A minibinder for a glyoxalase family protein

The target is a glyoxalase/bleomycin resistance/dioxygenase family protein from Microbacteriaceae. The site on it spans parts of helices, strands and loops, and mixes acidic side chains with nonpolar ones and an arginine.

Target sequence: MGSPLVSDVAHSGLTVADLDDALELWCAGLGFTLERTFTLDADVTVATTGVQEAVVRAAMVTLGPHRIELLQYDPARTPESVGSPAILGTVHIALTVADIDRALELCAAHGWRPVGAPHRMTEGARAGTRIIYLEGVLGGFLELIAPPQLP

Starting minibinder, 94 residues: MEEFVKLAEDFFSSKSPAESAREFMRRLASGIGGREGDVDALIFLVAAAYVSGRKKRARRYIALYEAALSRRGPELLEEFRRAVRRLRRAARRR

Co-folded model of the target and the binder:
Amino acid sequence: MGSPLVSDVAHSGLTVADLDDALELWCAGLGFTLERTFTLDADVTVATTGVQEAVVRAAMVTLGPHRIELLQYDPARTPESVGSPAILGTVHIALTVADIDRALELCAAHGWRPVGAPHRMTEGARAGTRIIYLEGVLGGFLELIAPPQLP
Amino acid sequence: MEEFVKLAEDFFSSKSPAESAREFMRRLASGIGGREGDVDALIFLVAAAYVSGRKKRARRYIALYEAALSRRGPELLEEFRRAVRRLRRAARRR
């Protein structure tokens, strides 16, 4: 049995408008653990990302085996539009939550708007699960998934 | 829009700031859940930063949101700027 070319998914990256605000959401609100923070100067930033004349403040936050890398670029770049999850190349992060209504409130307070009311799946292996996408006010997508609550 | 600015104004004038802040967050969380009023969401986030005492964050968000709104049209940008002027005035009273 040979070793695969890819040995791990090291993290998912998420560019945020304000790193401290994001840490309030992801750590204090959503229960992730702050593993470390770091910075990239402009030379490293252009060399690794192609983004000119910017520095990065970043934080790695973890929950179990999963890592999210939160990045604040300075100066920030705002998108032309907030986009759609249907646009080719769009990625999102899905979070399993026990209390979707509380998670919605926390995320909304930090700029993550639900695209509608959570939808309850009616058929298949996921019947009873509630799901909704969240859209960041400056772009980006999250998904909240709440498994059924048994009586 | 007027709802979120009014809530922030009430917070800054309240004798009971802790209770007013809880009501502010509760109302804004319930109001933010819809897709109507994208400008309202931006105003809410600036107001929340001011209510939390985070003036540097508020200024950062104002600059970012003005940049984003400038691409959507002058009416939305002016609507946002008007709300920010009210929020700034209210925040100075505190």
């Amino acid at each position: 049995m040979g070793s695969p070319l890819v040995s791990d998914v090291a993290h998912s990256g998420l560019t945020v408008a304000d790193l401290d605000d994001a840490l309030e959401l992801w750590c204090a609100g959503l229960g992730f653990t702050l593993e470390r923070t770091f910075t990239l100067d402009a030379d490293v930033t252009v060399a690794t990302t192609g983004v000119q004349e910017a520095v990065v403040r970043a934080a790695m936050v973890t929950l179990g085996p999963h890592r999210i890398e939160l990045l604040q670029y300075d100066p920030a770049r705002t998108p032309e539009s907030v986009g759609s999850p249907a646009i080719l190349g769009t990625v999102h992060i899905a979070l399993t939550v026990a209390d979707i209504d509380r998670a919605l409130e926390l995320c909304a307070a930090h700029g993550w708007r639900p695209v509608g009311a959570p939808h309850r799946m009616t058929e298949g292996a996921r019947a009873g699960t509630r799901i909704i996408y969240l859209e960041g006010v400056l772009g980006g997508f999250l998904e909240l998934i709440a498994p059924p609550q048994l009586p | 829009m007027e709802e979120f600015v009014k809530l922030a104004e009430d917070f800054f004038s309240s004798k009971s700031p802790a209770e007013s802040a809880r009501e502010f967050m509760r109302r804004l969380a319930s109001g933010i859940g819809g897709r109507e009023g994208d400008v309202d969401a931006l105003i809410f986030l600036v107001a929340a930063a001011y209510v939390s005492g985070r003036k540097k964050r508020a200024r950062r968000y104002i600059a970012l949101y003005e940049a984003a709104l400038s691409r959507r049209g002058p009416e939305l940008l002016e609507e946002f700027r008007r709300a920010v002027r009210r929020l700034r005035r209210a925040a100075r009273r505190r």

All structures and binding changes here are computed, not measured, and come from a model that evaluates predicted interfaces. Each mutant makes replacements in the parent, meaning the best binder so far. At the start, the binder's helices 2 and 3 lie near the target's Ala109, Arg113 and Val137, while its helix 4 runs from the target's Asp18 and Asp21 toward Thr78.

The first mutant changes glycine 31 to methionine, leucine 45 to arginine and glycine 73 to tyrosine, and is predicted to weaken binding greatly. In binder helix 3, Leu45 rests against the target's His110, Gly111 and Val137. Arginine gives up Val137 and forms a salt bridge with target Asp21, while the binder loses bridges to target Arg113 and Glu135. The other new residues make little or no contact, so a charge in a nonpolar spot is the likeliest cause.

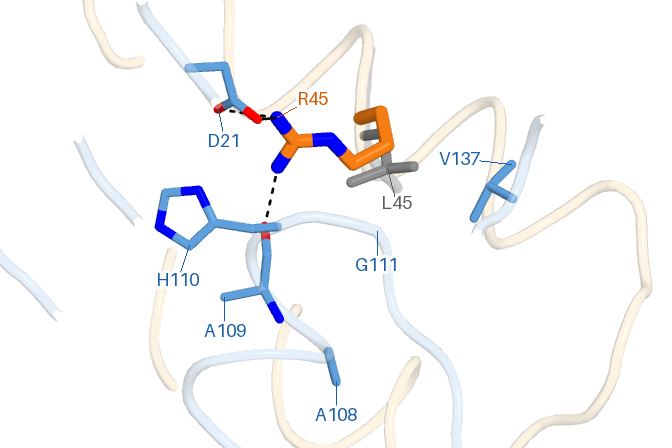
Leucine 45 to arginine near target Asp21, His110 and Val137, with the old side chain gray, the new one orange and target residues blue. Each close-up shows one of several predicted models, with close polar atoms joined by dashes; the discussion ignores those that don't recur across predictions.

The next mutant takes glutamate 2 to lysine, arginine 54 to aspartate, tyrosine 61 to lysine and leucine 64 to serine. Predicted binding is far weaker, and the model cannot place the binder reliably. In the parent, Arg54 pairs with target Glu24, which an aspartate would probably repel. Tyr61 and Leu64 also give helix 4 broad surfaces against target Asp18 and Ala17, which lysine and serine may not supply.

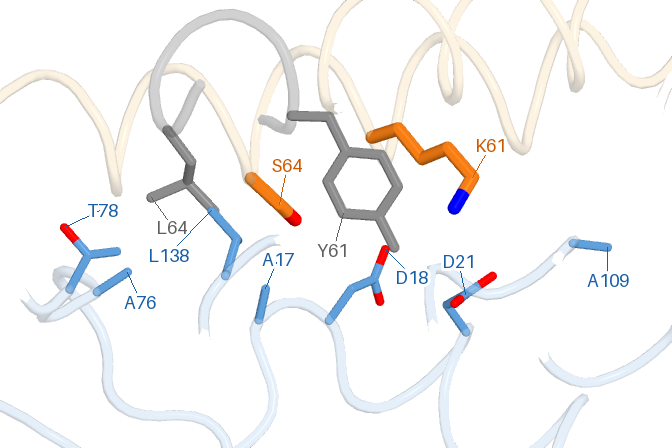
Tyrosine 61 to lysine and leucine 64 to serine, beside target Ala17, Asp18 and Asp21.

Changing leucine 42 to tryptophan, arginine 54 to asparagine, arginine 60 to methionine and leucine 64 to isoleucine is predicted to weaken binding sharply. The tryptophan adds a hydrogen bond to the backbone of target Val137, and the isoleucine moves from target Ala17 to Ala76. Removing the arginines, however, costs salt bridges to target Glu24 and Asp74, which plausibly outweighs any gain.

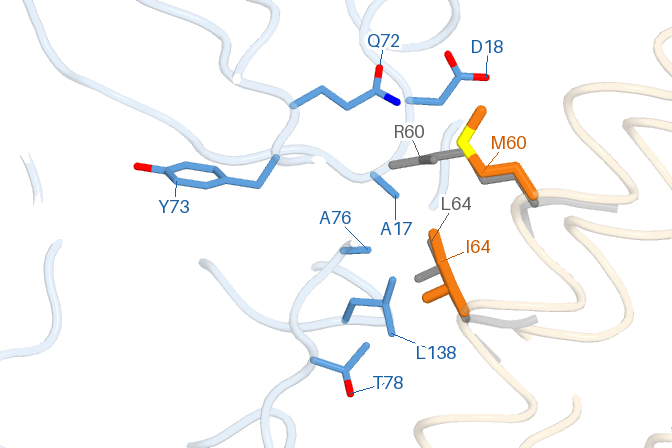
Arginine 60 to methionine and leucine 64 to isoleucine, with target Ala17, Asp18, Gln72 and Ala76.

With glutamate 36 to histidine, leucine 42 to alanine and arginine 57 to asparagine, modelled binding weakens. The parent's Arg57 bridges the target's Asp18, Asp21 and Glu24, whereas the short, neutral asparagine only leans on Asp21. The alanine falls short of target Val137, and the whole binder shifts. A new hydrogen bond from the histidine to target Arg113 apparently does not compensate.

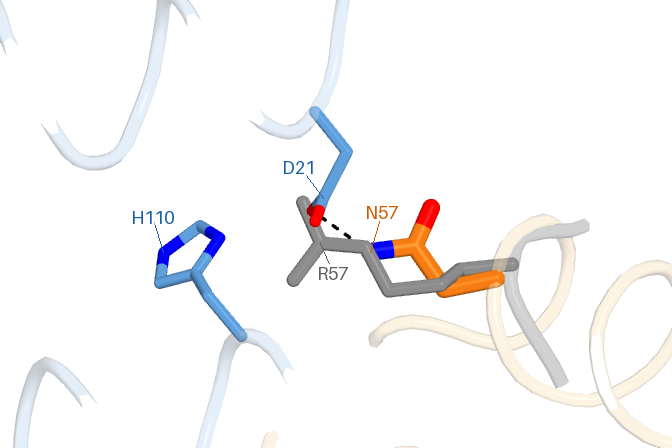
Arginine 57 to asparagine near target Asp21 and His110, with the parent overlaid on the new pose.

Methionine 25 to glutamine, alanine 29 to leucine, glutamate 36 to tyrosine and arginine 54 to tryptophan are together predicted to weaken binding. On helix 2, the glutamine trades contact with target Ala109 for a hydrogen bond to Glu105, which the leucine also touches. The tryptophan merely grazes target Glu24, so the lost salt bridge there may contribute.

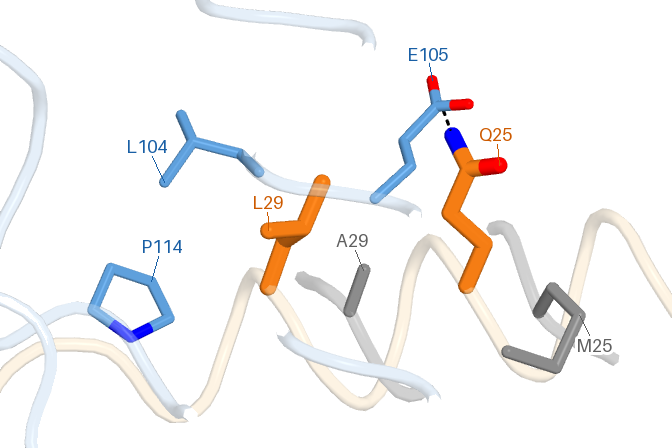
Alanine 29 to leucine and methionine 25 to glutamine near target Glu105, with the parent overlaid on the new pose.

A mutant combining aspartate 38 to glycine, arginine 57 to isoleucine, leucine 64 to alanine and arginine 72 to histidine has much weaker predicted binding. No trustworthy complex emerges, so only the parent's contacts offer clues. Isoleucine cannot pair with the target's acidic cluster, and glycine cannot bridge to target Arg113 and may also loosen the start of binder helix 3.

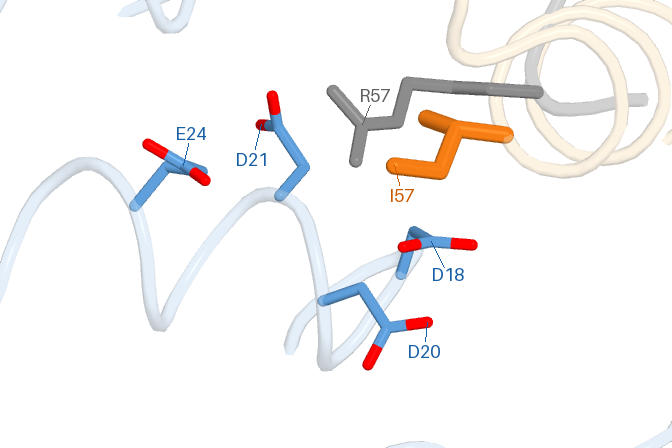
Arginine 57 to isoleucine, with target Asp18, Asp21 and Glu24.

Changing aspartate 38 to tryptophan, arginine 54 to tyrosine, arginine 57 to histidine and arginine 71 to leucine is predicted to weaken binding severely. The binder's placement is again uncertain. In the parent, these arginines tie one end of helix 4 to the acids around target Asp21 and the other to target Glu80, so the helix has probably lost anchors at both ends.

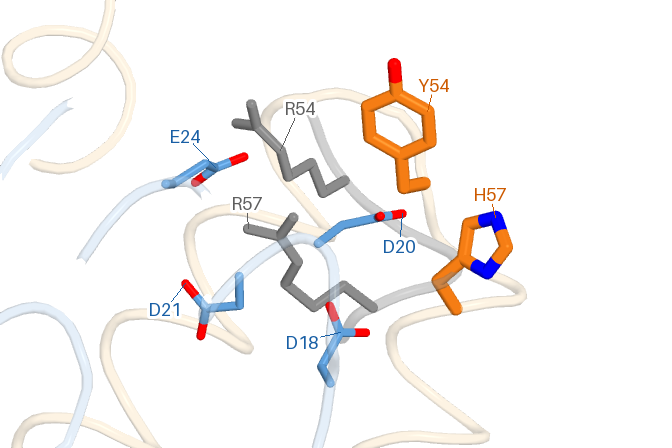
Arginine 57 to histidine and arginine 54 to tyrosine near target Asp18, Asp21 and Glu24, with the mutant overlaid on the parent's pose.

The next mutant takes methionine 25 to valine, glycine 31 to methionine, alanine 67 to aspartate and alanine 68 to phenylalanine, and is predicted to strengthen binding. Both alanines, on helix 4, only brush the target. The phenylalanine now lies against target Thr78, Pro79, Ser81 and Leu138, and the aspartate hydrogen bonds to Thr78. Filling this space probably outweighs the lost bridge from binder Arg35 to target Glu135, though no replacement is tested alone. This mutant becomes the parent, carrying all four forward.

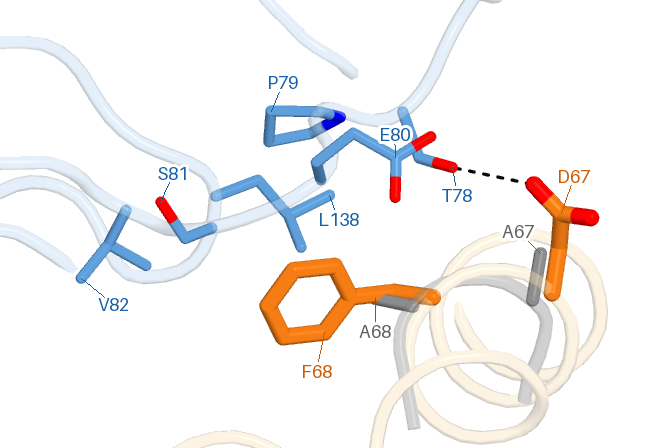
Alanine 68 to phenylalanine and alanine 67 to aspartate, with target Thr78, Pro79, Ser81 and Leu138.

With valine 25 to aspartate, leucine 42 to valine, phenylalanine 44 to leucine and leucine 64 to isoleucine, predicted binding weakens. The parent's Phe44 sits on target Ala109, while leucine there scarcely reaches the neighbouring Ala108. Binder Ala29 also leaves target Ala109, and binder Leu45 leaves target Val137. Other contacts appear, but the smaller side chains on helix 3 seem to fit less well.

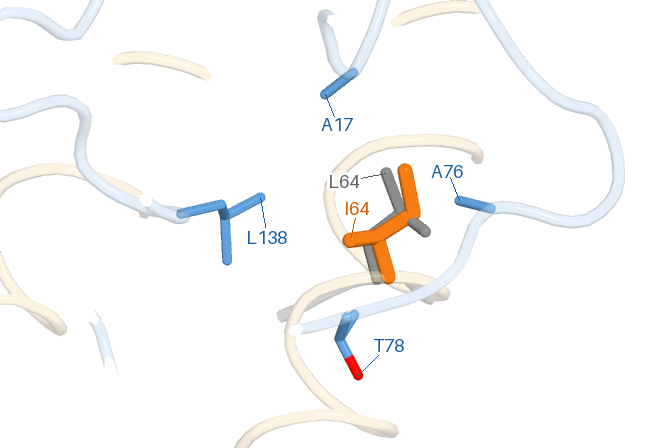
Leucine 64 to isoleucine, among target Ala17, Ala76, Thr78 and Leu138.

Glycine 37 to alanine, leucine 45 to arginine, phenylalanine 68 to alanine and glycine 73 to tyrosine are together predicted to weaken binding greatly. The arginine again exchanges target Val137 for a bridge to Asp21. Without its ring, binder position 68 keeps target Thr78 but loses Pro79, Ser81 and Leu138. The new polar contacts appear to be a poor trade for this nonpolar packing.

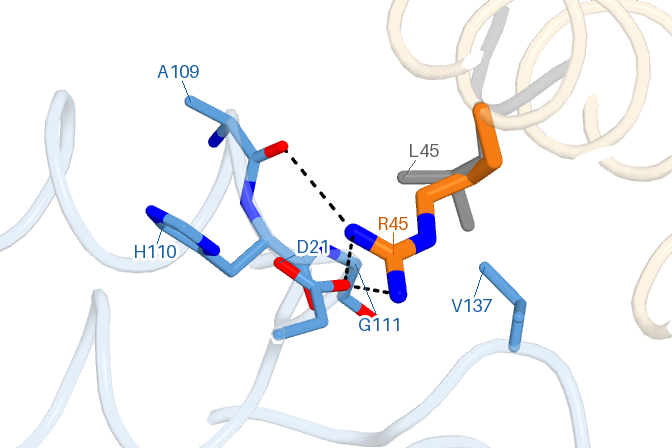
Leucine 45 to arginine, with target Asp21, His110, Gly111 and Val137.

Changing glycine 33 to proline, aspartate 38 to glutamine and tyrosine 65 to phenylalanine strengthens predicted binding. In this parent Asp38 hardly touches target Arg113, whereas the longer glutamine hydrogen bonds to the backbone of target Val137. Without its hydroxyl, the ring at binder position 65 contacts target Val137 as well as Leu138. The binder's Ile32, Gly34 and Arg35 gain contacts with target Arg113 or Glu135, perhaps because proline stiffens their loop. All three replacements pass into the new parent.

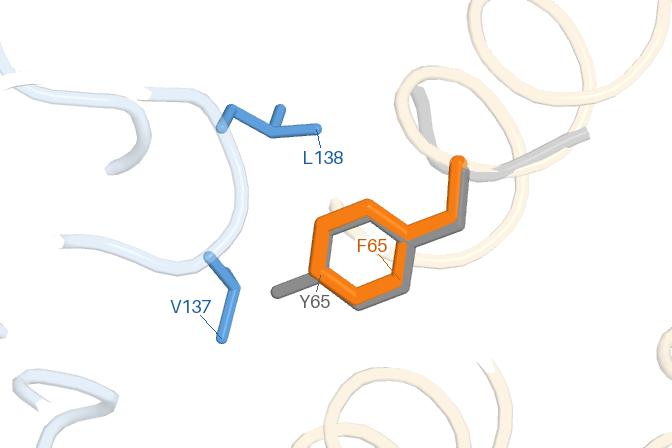
Tyrosine 65 to phenylalanine, beside target Val137 and Leu138.

A mutant with leucine 45 to arginine, tyrosine 61 to phenylalanine and glycine 73 to tyrosine is predicted to bind far more weakly. The arginine once more abandons target Val137, and the phenylalanine lacks the hydroxyl that bonds to target Asp21. The binder loop's recent gains also vanish. Arg45 always comes with Tyr73 in these binders, so they cannot be separated, but the tyrosine's lack of contact points toward the arginine.

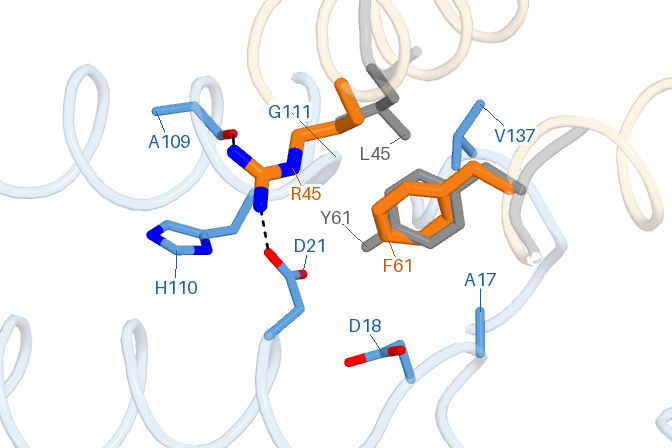
Leucine 45 to arginine and tyrosine 61 to phenylalanine, with target Asp18, Asp21, His110 and Val137.

Serine 16 to lysine, proline 33 to glycine, arginine 35 to lysine and phenylalanine 68 to leucine are jointly predicted to weaken binding. The parent's Arg35 bridges to target Glu135 and bonds to the backbone of target Gly83. Lysine keeps the charge but neither contact, suggesting that arginine's reach and forked tip matter. The leucine retains the ring's partners, although binder Gln38 loses its hydrogen bond.

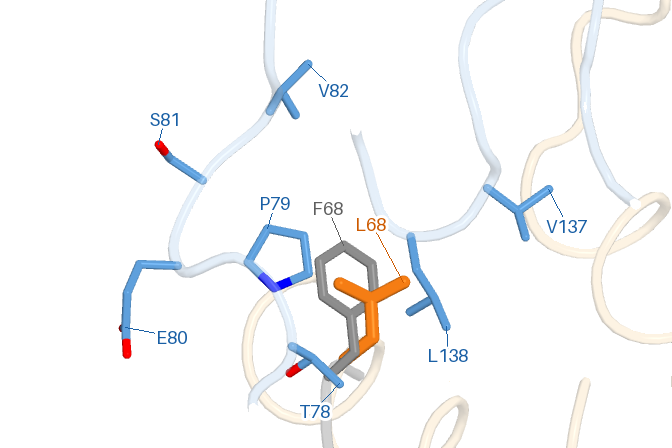
Phenylalanine 68 to leucine, with target Thr78, Pro79 and Leu138.

The next mutant returns methionine 31 to glycine, phenylalanine 65 to tyrosine and phenylalanine 68 to alanine, and computed binding weakens. The tyrosine loses target Val137, the alanine loses target Pro79 and Leu138, and binder Gln38 again lets go. Binder position 31 has no lasting contact either way, so the helix 4 replacements are the likelier cause.

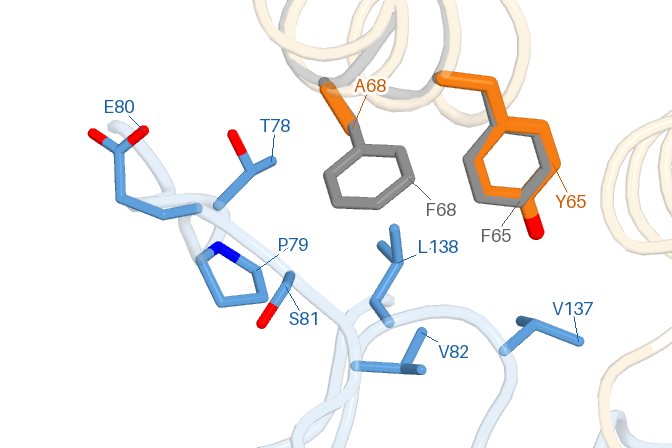
Phenylalanine 68 to alanine and phenylalanine 65 to tyrosine, near target Pro79, Val137 and Leu138.

Changing phenylalanine 44 to valine, phenylalanine 65 to serine and arginine 71 to alanine is predicted to weaken binding. Each smaller residue falls out of contact. The rings no longer cover target Ala109, Val137 and Leu138, and the arginine's hydrogen bonds to target Thr78 and Pro79 go, along with its bridge to Glu80. Any of these losses could contribute.

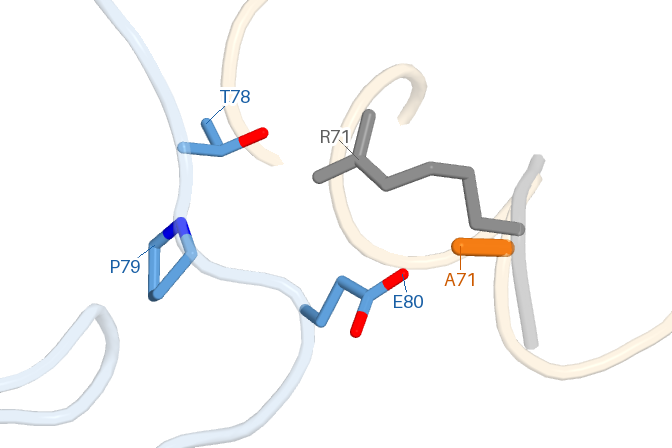
Arginine 71 to alanine, beside target Thr78, Pro79 and Glu80.

With arginine 35 to aspartate, arginine 54 to lysine, arginine 57 to threonine and phenylalanine 65 to leucine, predicted binding weakens sharply. The lysine still bridges to target Glu24 and adds Asp21, but the threonine forms no salt bridge. The aspartate loses its hold on the target, plausibly repelled by Glu135 there, and the leucine misses target Val137.

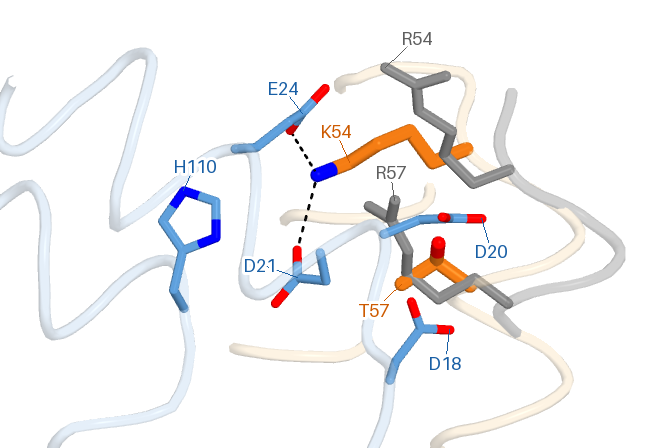
Arginine 57 to threonine and arginine 54 to lysine, with target Asp18, Asp21 and Glu24.

Valine 25 to isoleucine, isoleucine 32 to proline, glutamine 38 to leucine and leucine 64 to serine together give weaker modelled binding. The new leucine touches target Val137, but its side chain cannot hydrogen bond, and the serine only skims target Ala76 and Thr78. The binder loop also loses a backbone bond to target Arg113 and its bridge to target Glu135, possibly because consecutive prolines reshape it.

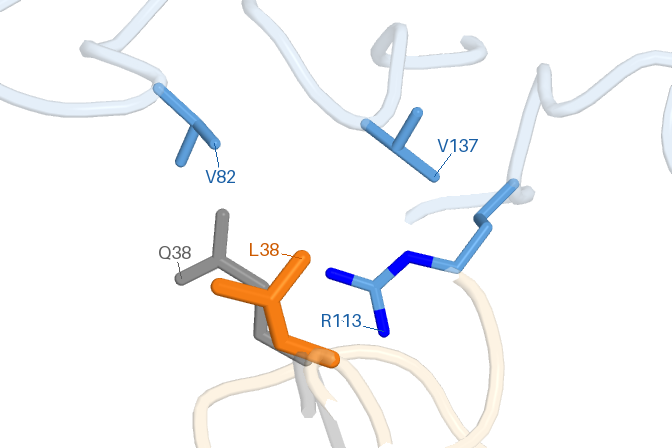
Glutamine 38 to leucine, near target Val82, Arg113 and Val137.

Changing phenylalanine 12 to alanine, phenylalanine 44 to arginine, tyrosine 61 to lysine and phenylalanine 68 to leucine is predicted to weaken binding greatly. The arginine loses target Ala109, while the lysine bridges to target Asp21 but no longer covers Asp18. As before, the leucine keeps its partners while binder Gln38 loses its bond. Binder Phe12 has no steady target contact, so any effect there may act through the fold, which these contacts cannot show.

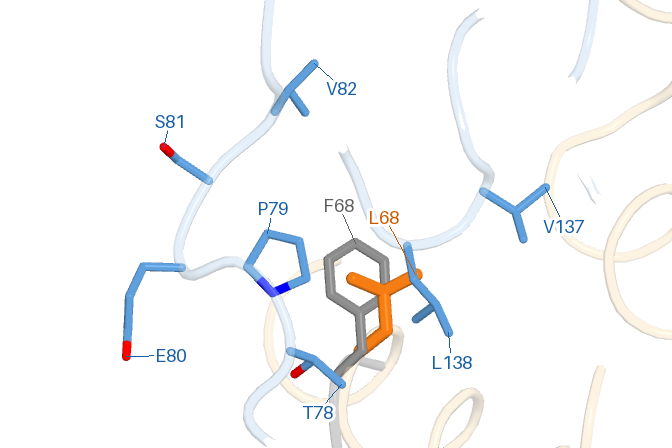
Phenylalanine 68 to leucine, beside target Thr78, Pro79 and Leu138.

The best design overall carries methionine 25 to valine, glycine 31 to methionine, glycine 33 to proline, aspartate 38 to glutamine, tyrosine 65 to phenylalanine, alanine 67 to aspartate and alanine 68 to phenylalanine. It is predicted to bind far more strongly than the starting design, with a confidently modelled interface.

Final sequence: MEEFVKLAEDFFSSKSPAESAREFVRRLASMIPGREGQVDALIFLVAAAYVSGRKKRARRYIALFEDFLSRRGPELLEEFRRAVRRLRRAARRR

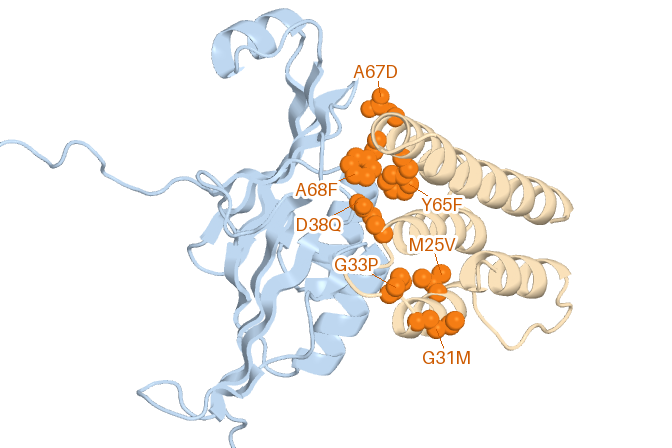
The final complex, with the target pale blue, the binder pale orange and side chains that differ from the start as orange spheres.

Against this target, the predictions favor positive charge facing the acidic residues: binder Arg54 and Arg57 at the target's Asp18, Asp21 and Glu24 cluster, and binder Arg35, Arg60 and Arg71 at target Glu135, Asp74 and Glu80, respectively. Between these anchors they favor substantial nonpolar side chains, with binder Leu42, Leu45, Phe65 and Phe68 around target Val137 and Leu138, binder Phe44 on target Ala109, and binder Leu64 on target Ala17. Hydrogen bonds from the binder's Gln38, Tyr61 and Asp67 complete the interface, and its Pro33 may steady the loop.

The predictions disfavor removing those arginines, shrinking the nonpolar side chains, or putting arginine at binder position 45, even though it gains a salt bridge. Because every mutant combines several replacements, each preference remains an inference.